Nanobody edits against a HlyD family periplasmic adaptor subunit

The surface this nanobody covers is a patch of beta strands bordered by loops, one of them rich in glycine. It mixes aromatic and aliphatic side chains with a glutamate and other polar groups. The target is a HlyD family efflux transporter periplasmic adaptor subunit from a Phycisphaerales bacterium, possibly just one domain of it.

Target sequence: MSVDQMTEAVAKGILEEVREDRIVLSIPHTDYQLHLVPTVPAAQLQPKLGKRVKGTIHAKALRIHPATGGGRFIEPVWGTPRIVAGKVLSADPEQKHAVIDLTVPFVVRTMDEQVFDGIIEPGRLVNFYVETGSSFTPLDG

Starting nanobody: EVQLVESGGGLVQAGGSLRLSCVASGITISLHAMAWYRQPPGNERDWVATIFLGITAYADSVKGRFTVSRDNAKNTLYLQMNSLEPEDTATYYCWDANNRIWGQGTLVTVSS

The two are predicted to dock like this:
């Protein structure tokens, strides 16, 4: 992942809750409150409670399709992400990853058999289901 | 202009059933992620169910009791609610995730 791809993958939010197995990240200028699994111990995040945080959001996608409707969304608005739509920022078919702007960027791992050509390319609109357990990895700073 | 109009709410005894409807105009619901949310009295609005393309997702609290569906010819979203409990008492809202549009809501009261 290039430096530019790493920058576009940075999610910014307000850390609303920290629990052992779950955080709640609110996304500024939206109604979204995302329930995410922290990849670091809760004690490391606790000092940032109520504050702005930066990190990467990681999700595992089922089959990714060309978008059928307009707009970007995450469903549910409050909860664990399940159904999403957005714009591809970057794609890596060899590593089976894509960075997708779902109103907030997600680093998405695809199924091994996912076709990228004509579907997962920068600027394309996609929609897909994600497995439960999308995670948050904080960045230092 | 997109409008979502819910109906079918009312008073029902615990263990009973209701079917909610949401008639949409200004969109083709078969192409959108459509959802039901509910707001219990004095509480925040909570997710209930979402249908997108033919796959459904449900909140744990309603799995096995509620079914979201749609009738594309009528451009109508449904929520079939069975085995109702007093904790299901809420105003139920239709939601178009693609356009971020809420309906007006329909009140469901489940008495013990």
């Amino acid at each position: 992942m290039s430096v530019d791809q790493m920058t576009e993958a940075v999610a910014k939010g307000i850390l609303e809750e920290v629990r052992e197995d779950r955080i709640v990240l609110s996304i500024p200028h939206t109604d979204y409150q995302l329930h995410l699994v922290p990849t670091v111990p809760a004690a490391q995040l606790q000092p940032k409670l109520g504050k702005r945080v930066k990190g990467t959001i990681h999700a595992k996608a089922l089959r990714i399709h060309p978008a059928t409707g307009g707009g970007r969304f995450i469903e549910p608005v409050w909860g664990t992400p399940r159904i999403v739509a957005g714009k591809v920022l970057s794609a890596d078919p060899e590593q089976k990853h894509a960075v997708i702007d779902l109103t907030v960027p997600f680093v998405v791992r695809t199924m091994d058999e996912q076709v990228f050509d004509g579907i997962i390319e920068p600027g394309r609109l996609v929609n897909f289901y994600v497995e439960t357990g999308s995670s948050f990895t904080p960045l230092d700073g | 202009e997109v409008q979502l109009v819910e109906s079918g709410g009312g008073l029902v005894q615990a263990g009973g059933s209701l079917r909610l409807s949401c008639v949409a105009s200004g969109i083709t619901i078969s192409l959108h992620a459509m959802a039901w949310y509910r707001q219990p009295p004095g509480n925040e609005r909570d997710w209930v169910a979402t249908i997108f393309l033919g796959i459904t997702a449900y909140a744990d609290s309603v799995k096995g009791r509620f079914t979201v569906s749609r009738d594309n010819a009528k451009n109508t979203l449904y929520l079939q609610m069975n085995s109702l409990e007093p904790e299901d008492t809420a105003t139920y809202y239709c939601w178009d995730a693609n356009n971020r549009i809420w309906g007006q809501g329909t009140l469901v009261t489940v008495s013990s």

All structures and effects here are predictions from a structural model, plausible but unverified by experiment. Numbering runs sequentially along each chain rather than by an antibody scheme. Each mutant is built on and compared with the best design so far, which I call the template, and edited residues are always the binder's.

Mutant 1. Phe52Trp/Asn98Asp alters two loops. Phe52 in CDR2 rests against the target's Ile83, Asn127 and Tyr129, while Asn98 in CDR3 touches target Phe73 and hydrogen bonds to the Gly70 backbone. According to the structural model, the pair greatly decreases binding, and no reliable complex emerges. The indole may be too bulky, or the new charge unwelcome, but the two effects can't be separated.

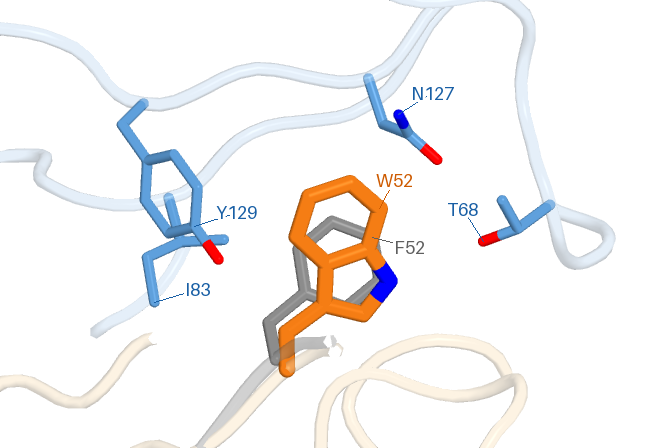
Phe52Trp laid onto the template's pose, with the old side chain gray, the new one orange, and target Thr68, Ile83, Asn127 and Tyr129 blue. The close-ups each come from a single predicted structure, whose polar contacts are dashed; the text counts only contacts that most of the models share.

Mutant 2. Phe52His puts a smaller, more polar ring against the same target residues, Ile83, Asn127 and Tyr129. When introduced into this binder, it is predicted to impair binding. His52 keeps target Ile83 and Asn127 and trades Tyr129 for Phe73, while binder Arg100 loses its hydrogen bond to target Tyr32. In this setting the imidazole probably gives up nonpolar contact with no hydrogen bond to compensate.

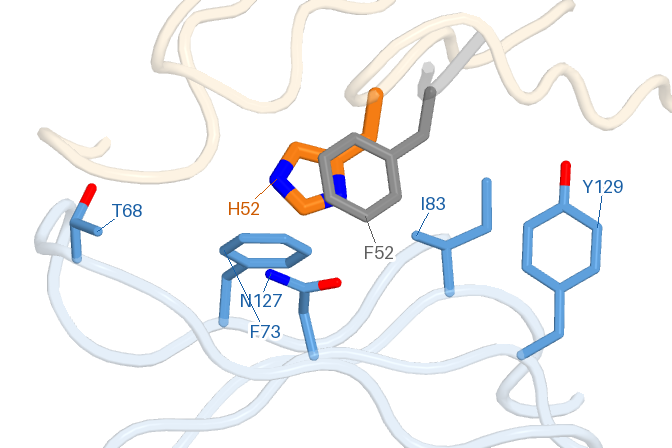
Phe52His with target Phe73, Ile83, Asn127 and Tyr129.

Mutant 3. Asn98Ser shortens the CDR3 residue that bonds to target Gly70 and leans on Phe73. What it does, basically, is reduce predicted binding. Serine keeps the bond, and binder Leu31 gains a backbone bond to the same glycine. However, position 98 no longer reaches target Phe73, and binder Phe52 slips off target Ile83. The lost packing may outweigh the added bond.

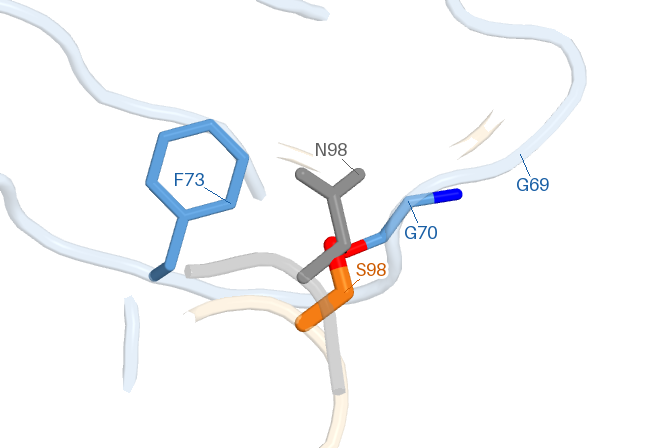
Asn98Ser with target Gly69, Gly70 and Phe73.

Mutant 4. His32Leu replaces a CDR1 residue that only grazes target Gly69. According to the model, it decreases binding. Leucine makes no lasting contact with the target, and so small a change hardly explains the result. The histidine may help shape its own loop.

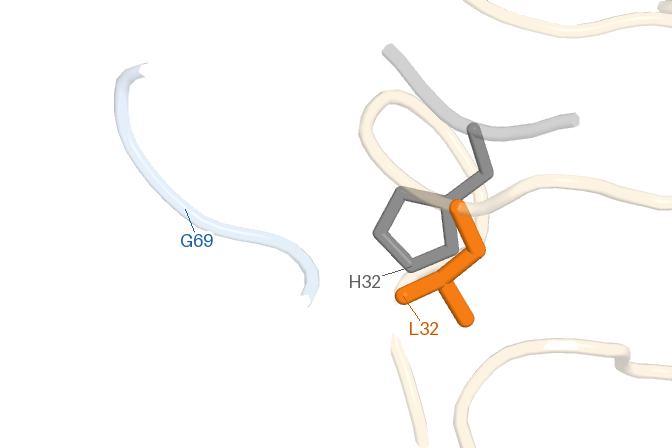
His32Leu with target Gly69.

Mutant 5. Tyr58Leu removes a CDR2 ring in marginal contact with target Arg82. In this binder, it impairs predicted binding. Leucine brushes the same arginine just as lightly, so the contacts offer no explanation.

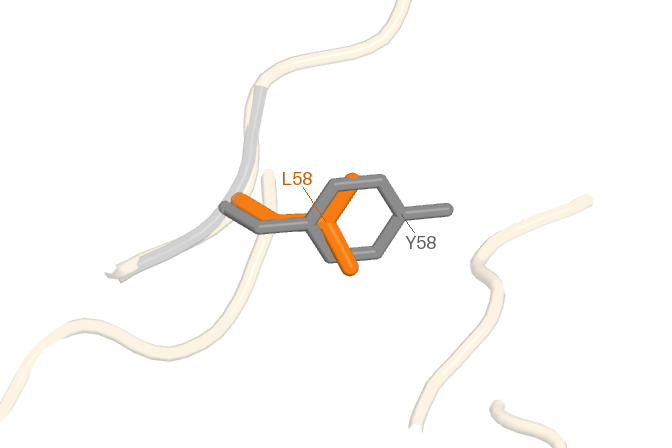
Tyr58Leu, with no target residue close enough to be drawn.

Mutant 6. Asn98Lys/Arg100Val moves a positive charge along CDR3. Asn98 meets target Gly70 and Phe73, and Arg100 hydrogen bonds to the target's Tyr32, Thr103 and Arg72 backbone. What the pair does is sharply reduce expected binding, leaving no trustworthy pose. Valine cannot reproduce the arginine's side-chain bonds, though the lysine could also be responsible.

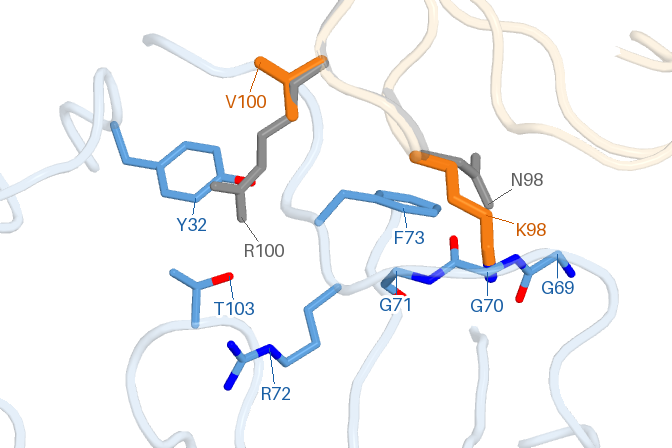
Asn98Lys/Arg100Val laid onto the template's pose, with target Tyr32, Gly70, Arg72, Phe73 and Thr103.

Mutant 7. Leu53Val/Ala97Leu shrinks a CDR2 residue touching target Thr68 and enlarges a CDR3 residue nestled against target Phe73 and Glu75. According to the model, this decreases binding heavily, and the binder's placement becomes uncertain. I suspect that leucine crowds a spot sized for a methyl group, but neither edit is tested alone.

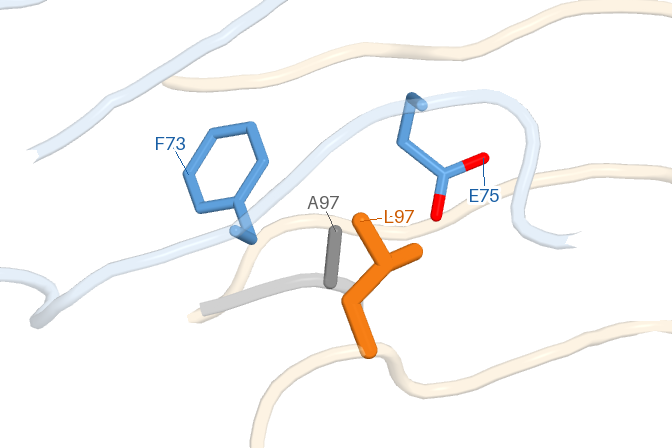
Ala97Leu with target Phe73 and Glu75.

Mutant 8. Phe52Ile swaps the ring lying against target Ile83, Asn127 and Tyr129 for a branched aliphatic group. Introduced here, it severely impairs modelled binding. Ile52 reaches target Phe73 and Asn127 but leaves Ile83 and Tyr129, and a new backbone bond from binder Thr56 to target Tyr129 doesn't rescue it. The site seems to need a flat shape more than mere hydrophobicity.

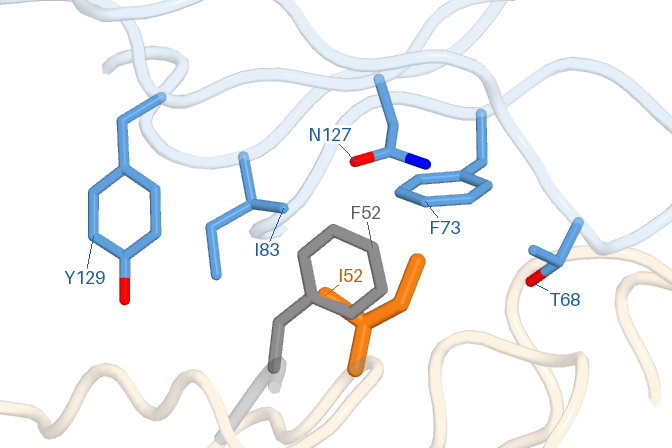
Phe52Ile with target Phe73, Ile83, Asn127 and Tyr129.

Mutant 9. Leu31Gly strips the side chain from a CDR1 residue whose backbone hydrogen bonds to target Thr68. Basically, it reduces predicted binding. Gly31 holds no persistent contact with the target. Glycine can make the same backbone bond in principle, so added loop flexibility is a likely cause.

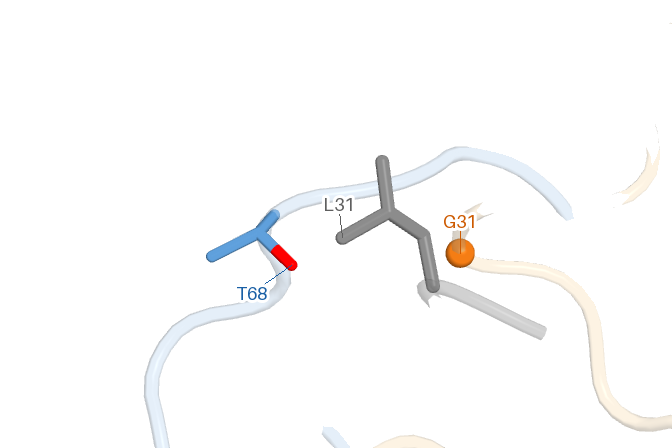
Leu31Gly with target Thr68.

Mutant 10. Ala33Gly/Thr56Ile removes a CDR1 methyl that touches target Phe73 and changes a CDR2 residue with no stable target contact. According to the model, the pair increases binding, and it becomes the template. Gly33 only skims target Phe73, while the Ile56 backbone bonds to target Tyr129. The binder's Phe52, Leu53 and Ile55 pick up target Ala85, Ala67 and Ile83 respectively, although Phe52 leaves Ile83 and binder Arg100 loses its bond to target Tyr32. CDR2 appears to settle into a better fit, but neither edit can take the credit alone.

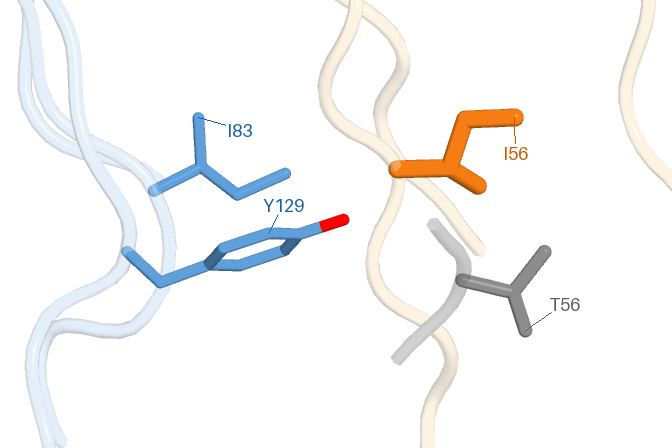
Thr56Ile with target Ile83 and Tyr129.

Mutant 11. Phe52Arg puts a long, charged side chain where the ring now touches target Gly70, Phe73, Ala85 and Asn127. In this template it is predicted to impair binding badly, with no dependable binding mode. None of those neighbours offers a negative charge, so burying arginine there is probably costly.

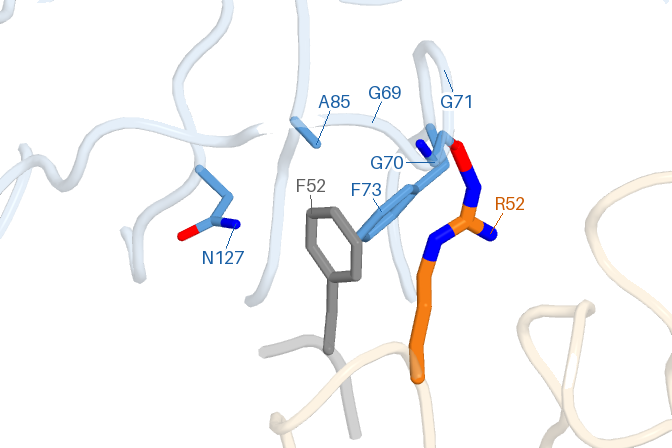
Phe52Arg with target Gly70, Phe73, Ala85 and Asn127.

Mutant 12. Gly33Met adds a long side chain at the CDR1 position that skims target Phe73. What it does is greatly reduce expected binding, and the model cannot place the binder with confidence. There is likely too little room between this loop and the target's strands.

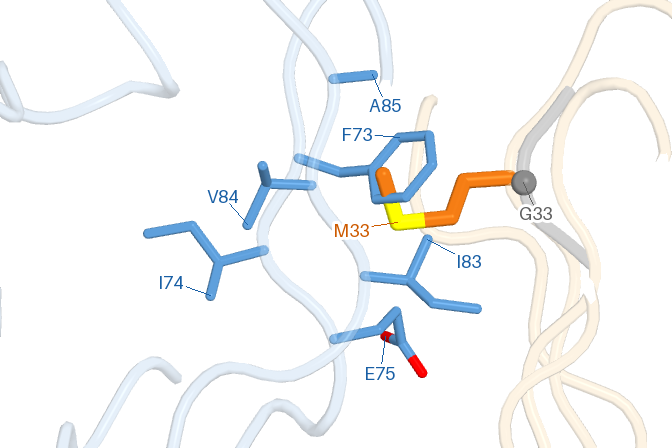
Gly33Met laid onto the template's pose, with target Phe73, Glu75, Ile83 and Ala85.

Mutant 13. Phe52Tyr adds a hydroxyl to the ring among target Gly70, Phe73, Ala85 and Asn127. According to the model, it increases binding, so it is carried forward. Tyr52 retains the packing against target Phe73, Ala85 and Asn127 and hydrogen bonds to the Gly70 backbone, while binder Leu31 comes to rest on target Gly69. The gain plausibly comes from keeping the ring and giving it a polar anchor.

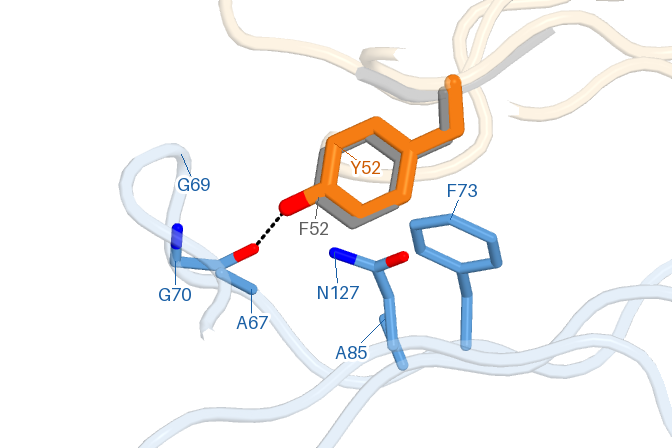
Phe52Tyr with target Gly70, Phe73, Ala85 and Asn127.

Mutant 14. Ile55Leu moves the branch point of a CDR2 side chain touching target Ile83, Phe128 and Tyr129. When introduced into this binder, it improves predicted binding and joins the template. Leu55 keeps those neighbours and adds target Asn127. Branching farther from the backbone probably lets it lie more snugly along the strand.

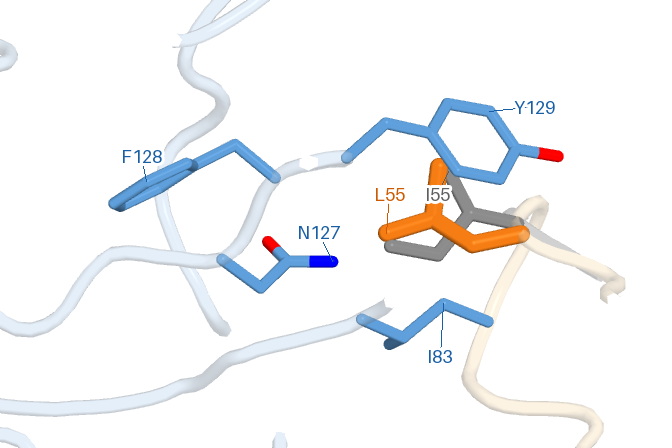
Ile55Leu with target Ile83, Asn127, Phe128 and Tyr129.

Mutant 15. Asn98Ile makes the CDR3 residue that bonds to target Gly70 and touches Phe73 nonpolar. Basically, it leaves predicted binding about as it was, and the template keeps Asn98. Isoleucine lies against target Gly70, Gly71 and Phe73 without the bond. Binder Tyr52 also loses its bond to that Gly70, and binder Leu31 leaves target Gly69. Broader packing seems to offset these losses.

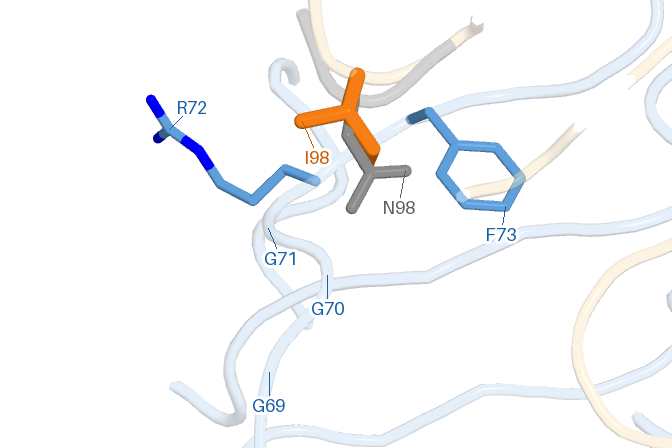
Asn98Ile with target Gly70, Gly71 and Phe73.

Mutant 16. Ala57Lys lengthens a small CDR2 residue sitting against target Arg82 and Ile83. According to the model, it decreases binding drastically, and no credible pose remains. Crowding and repulsion from the arginine are both reasonable suspects.

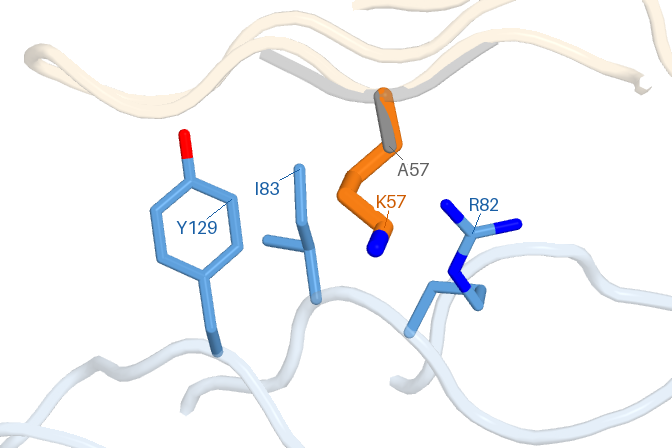
Ala57Lys laid onto the template's pose, with target Arg82, Ile83 and Tyr129.

Mutant 17. Leu31Ser puts a small polar residue where leucine rests on target Gly69. In this binder it has essentially no effect on predicted binding, and Leu31 stays. Serine just brushes that glycine, so the leucine's packing appears to matter little. That fits the idea that Leu31Gly suffered from flexibility, although its template was different.

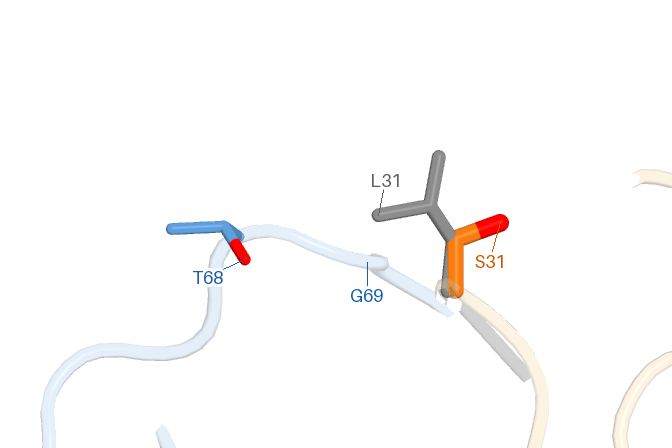
Leu31Ser with target Thr68 and Gly69.

Mutant 18. Tyr52His shrinks the ring that bonds to target Gly70 and touches Phe73, Ala85 and Asn127. What it does is boost predicted binding, making this the new template. His52 still meets target Phe73 and Asn127 and now hydrogen bonds to Asn127. It gives up target Gly70 and Ala85, and binder Asn98 loses contact with target Phe73. Histidine did worse in mutant 2, where it lacked this bond, so the intervening edits may have positioned the ring to use its polarity.

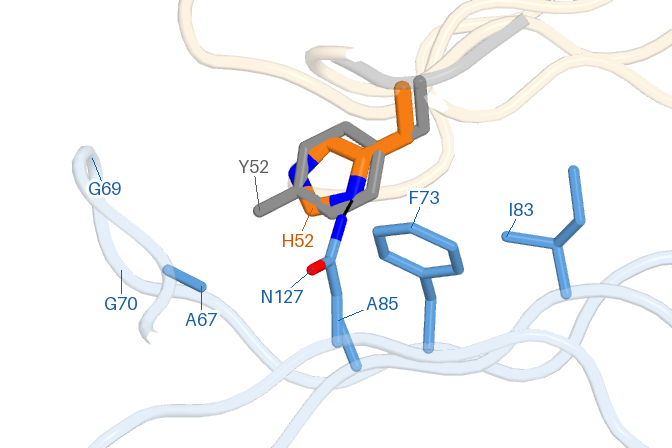
Tyr52His with target Gly70, Phe73, Ala85 and Asn127.

Mutant 18 is the best design overall, carrying Ala33Gly/Phe52His/Ile55Leu/Thr56Ile relative to the start. Its predicted binding is far better than the starting nanobody's, and its interface is modelled with confidence.

Final sequence: EVQLVESGGGLVQAGGSLRLSCVASGITISLHGMAWYRQPPGNERDWVATIHLGLIAYADSVKGRFTVSRDNAKNTLYLQMNSLEPEDTATYYCWDANNRIWGQGTLVTVSS

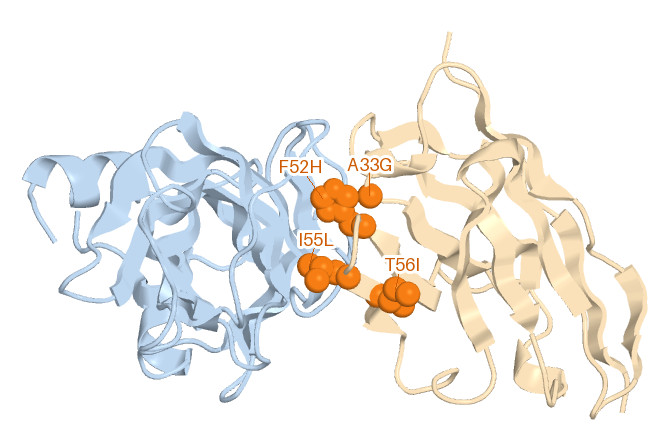
The whole final complex, with the target pale blue, the binder pale orange and the side chains that differ from the start as orange spheres.

So what does this target want? In the predictions, its Glu75 takes hydrogen bonds from the binder's Tyr37, Thr50 and Trp95, while its Pro76, Val77 and Trp78 are covered by binder Tyr37, Arg45, Trp47, Trp95 and Trp102. These binder residues are never edited, so their importance is inferred from contacts alone.

The predictions favor a modest ring at binder position 52, facing target Phe73 and Asn127, ideally with a polar atom that finds a partner. They favor leucine at 55 against target Ile83 and the strand from Asn127 to Tyr129, and Gly33 together with Ile56. At 98, asparagine or isoleucine suits the target's glycine-rich loop better than serine appears to, and at 31 either leucine or serine will do. His32 and Tyr58 are worth keeping despite their faint contacts.

The predictions argue against long side chains at binder positions 33 and 57, isoleucine or arginine at 52, and glycine at 31. Enlarging Ala97, replacing Arg100 or charging position 98 also looks risky, though that evidence comes only from paired edits.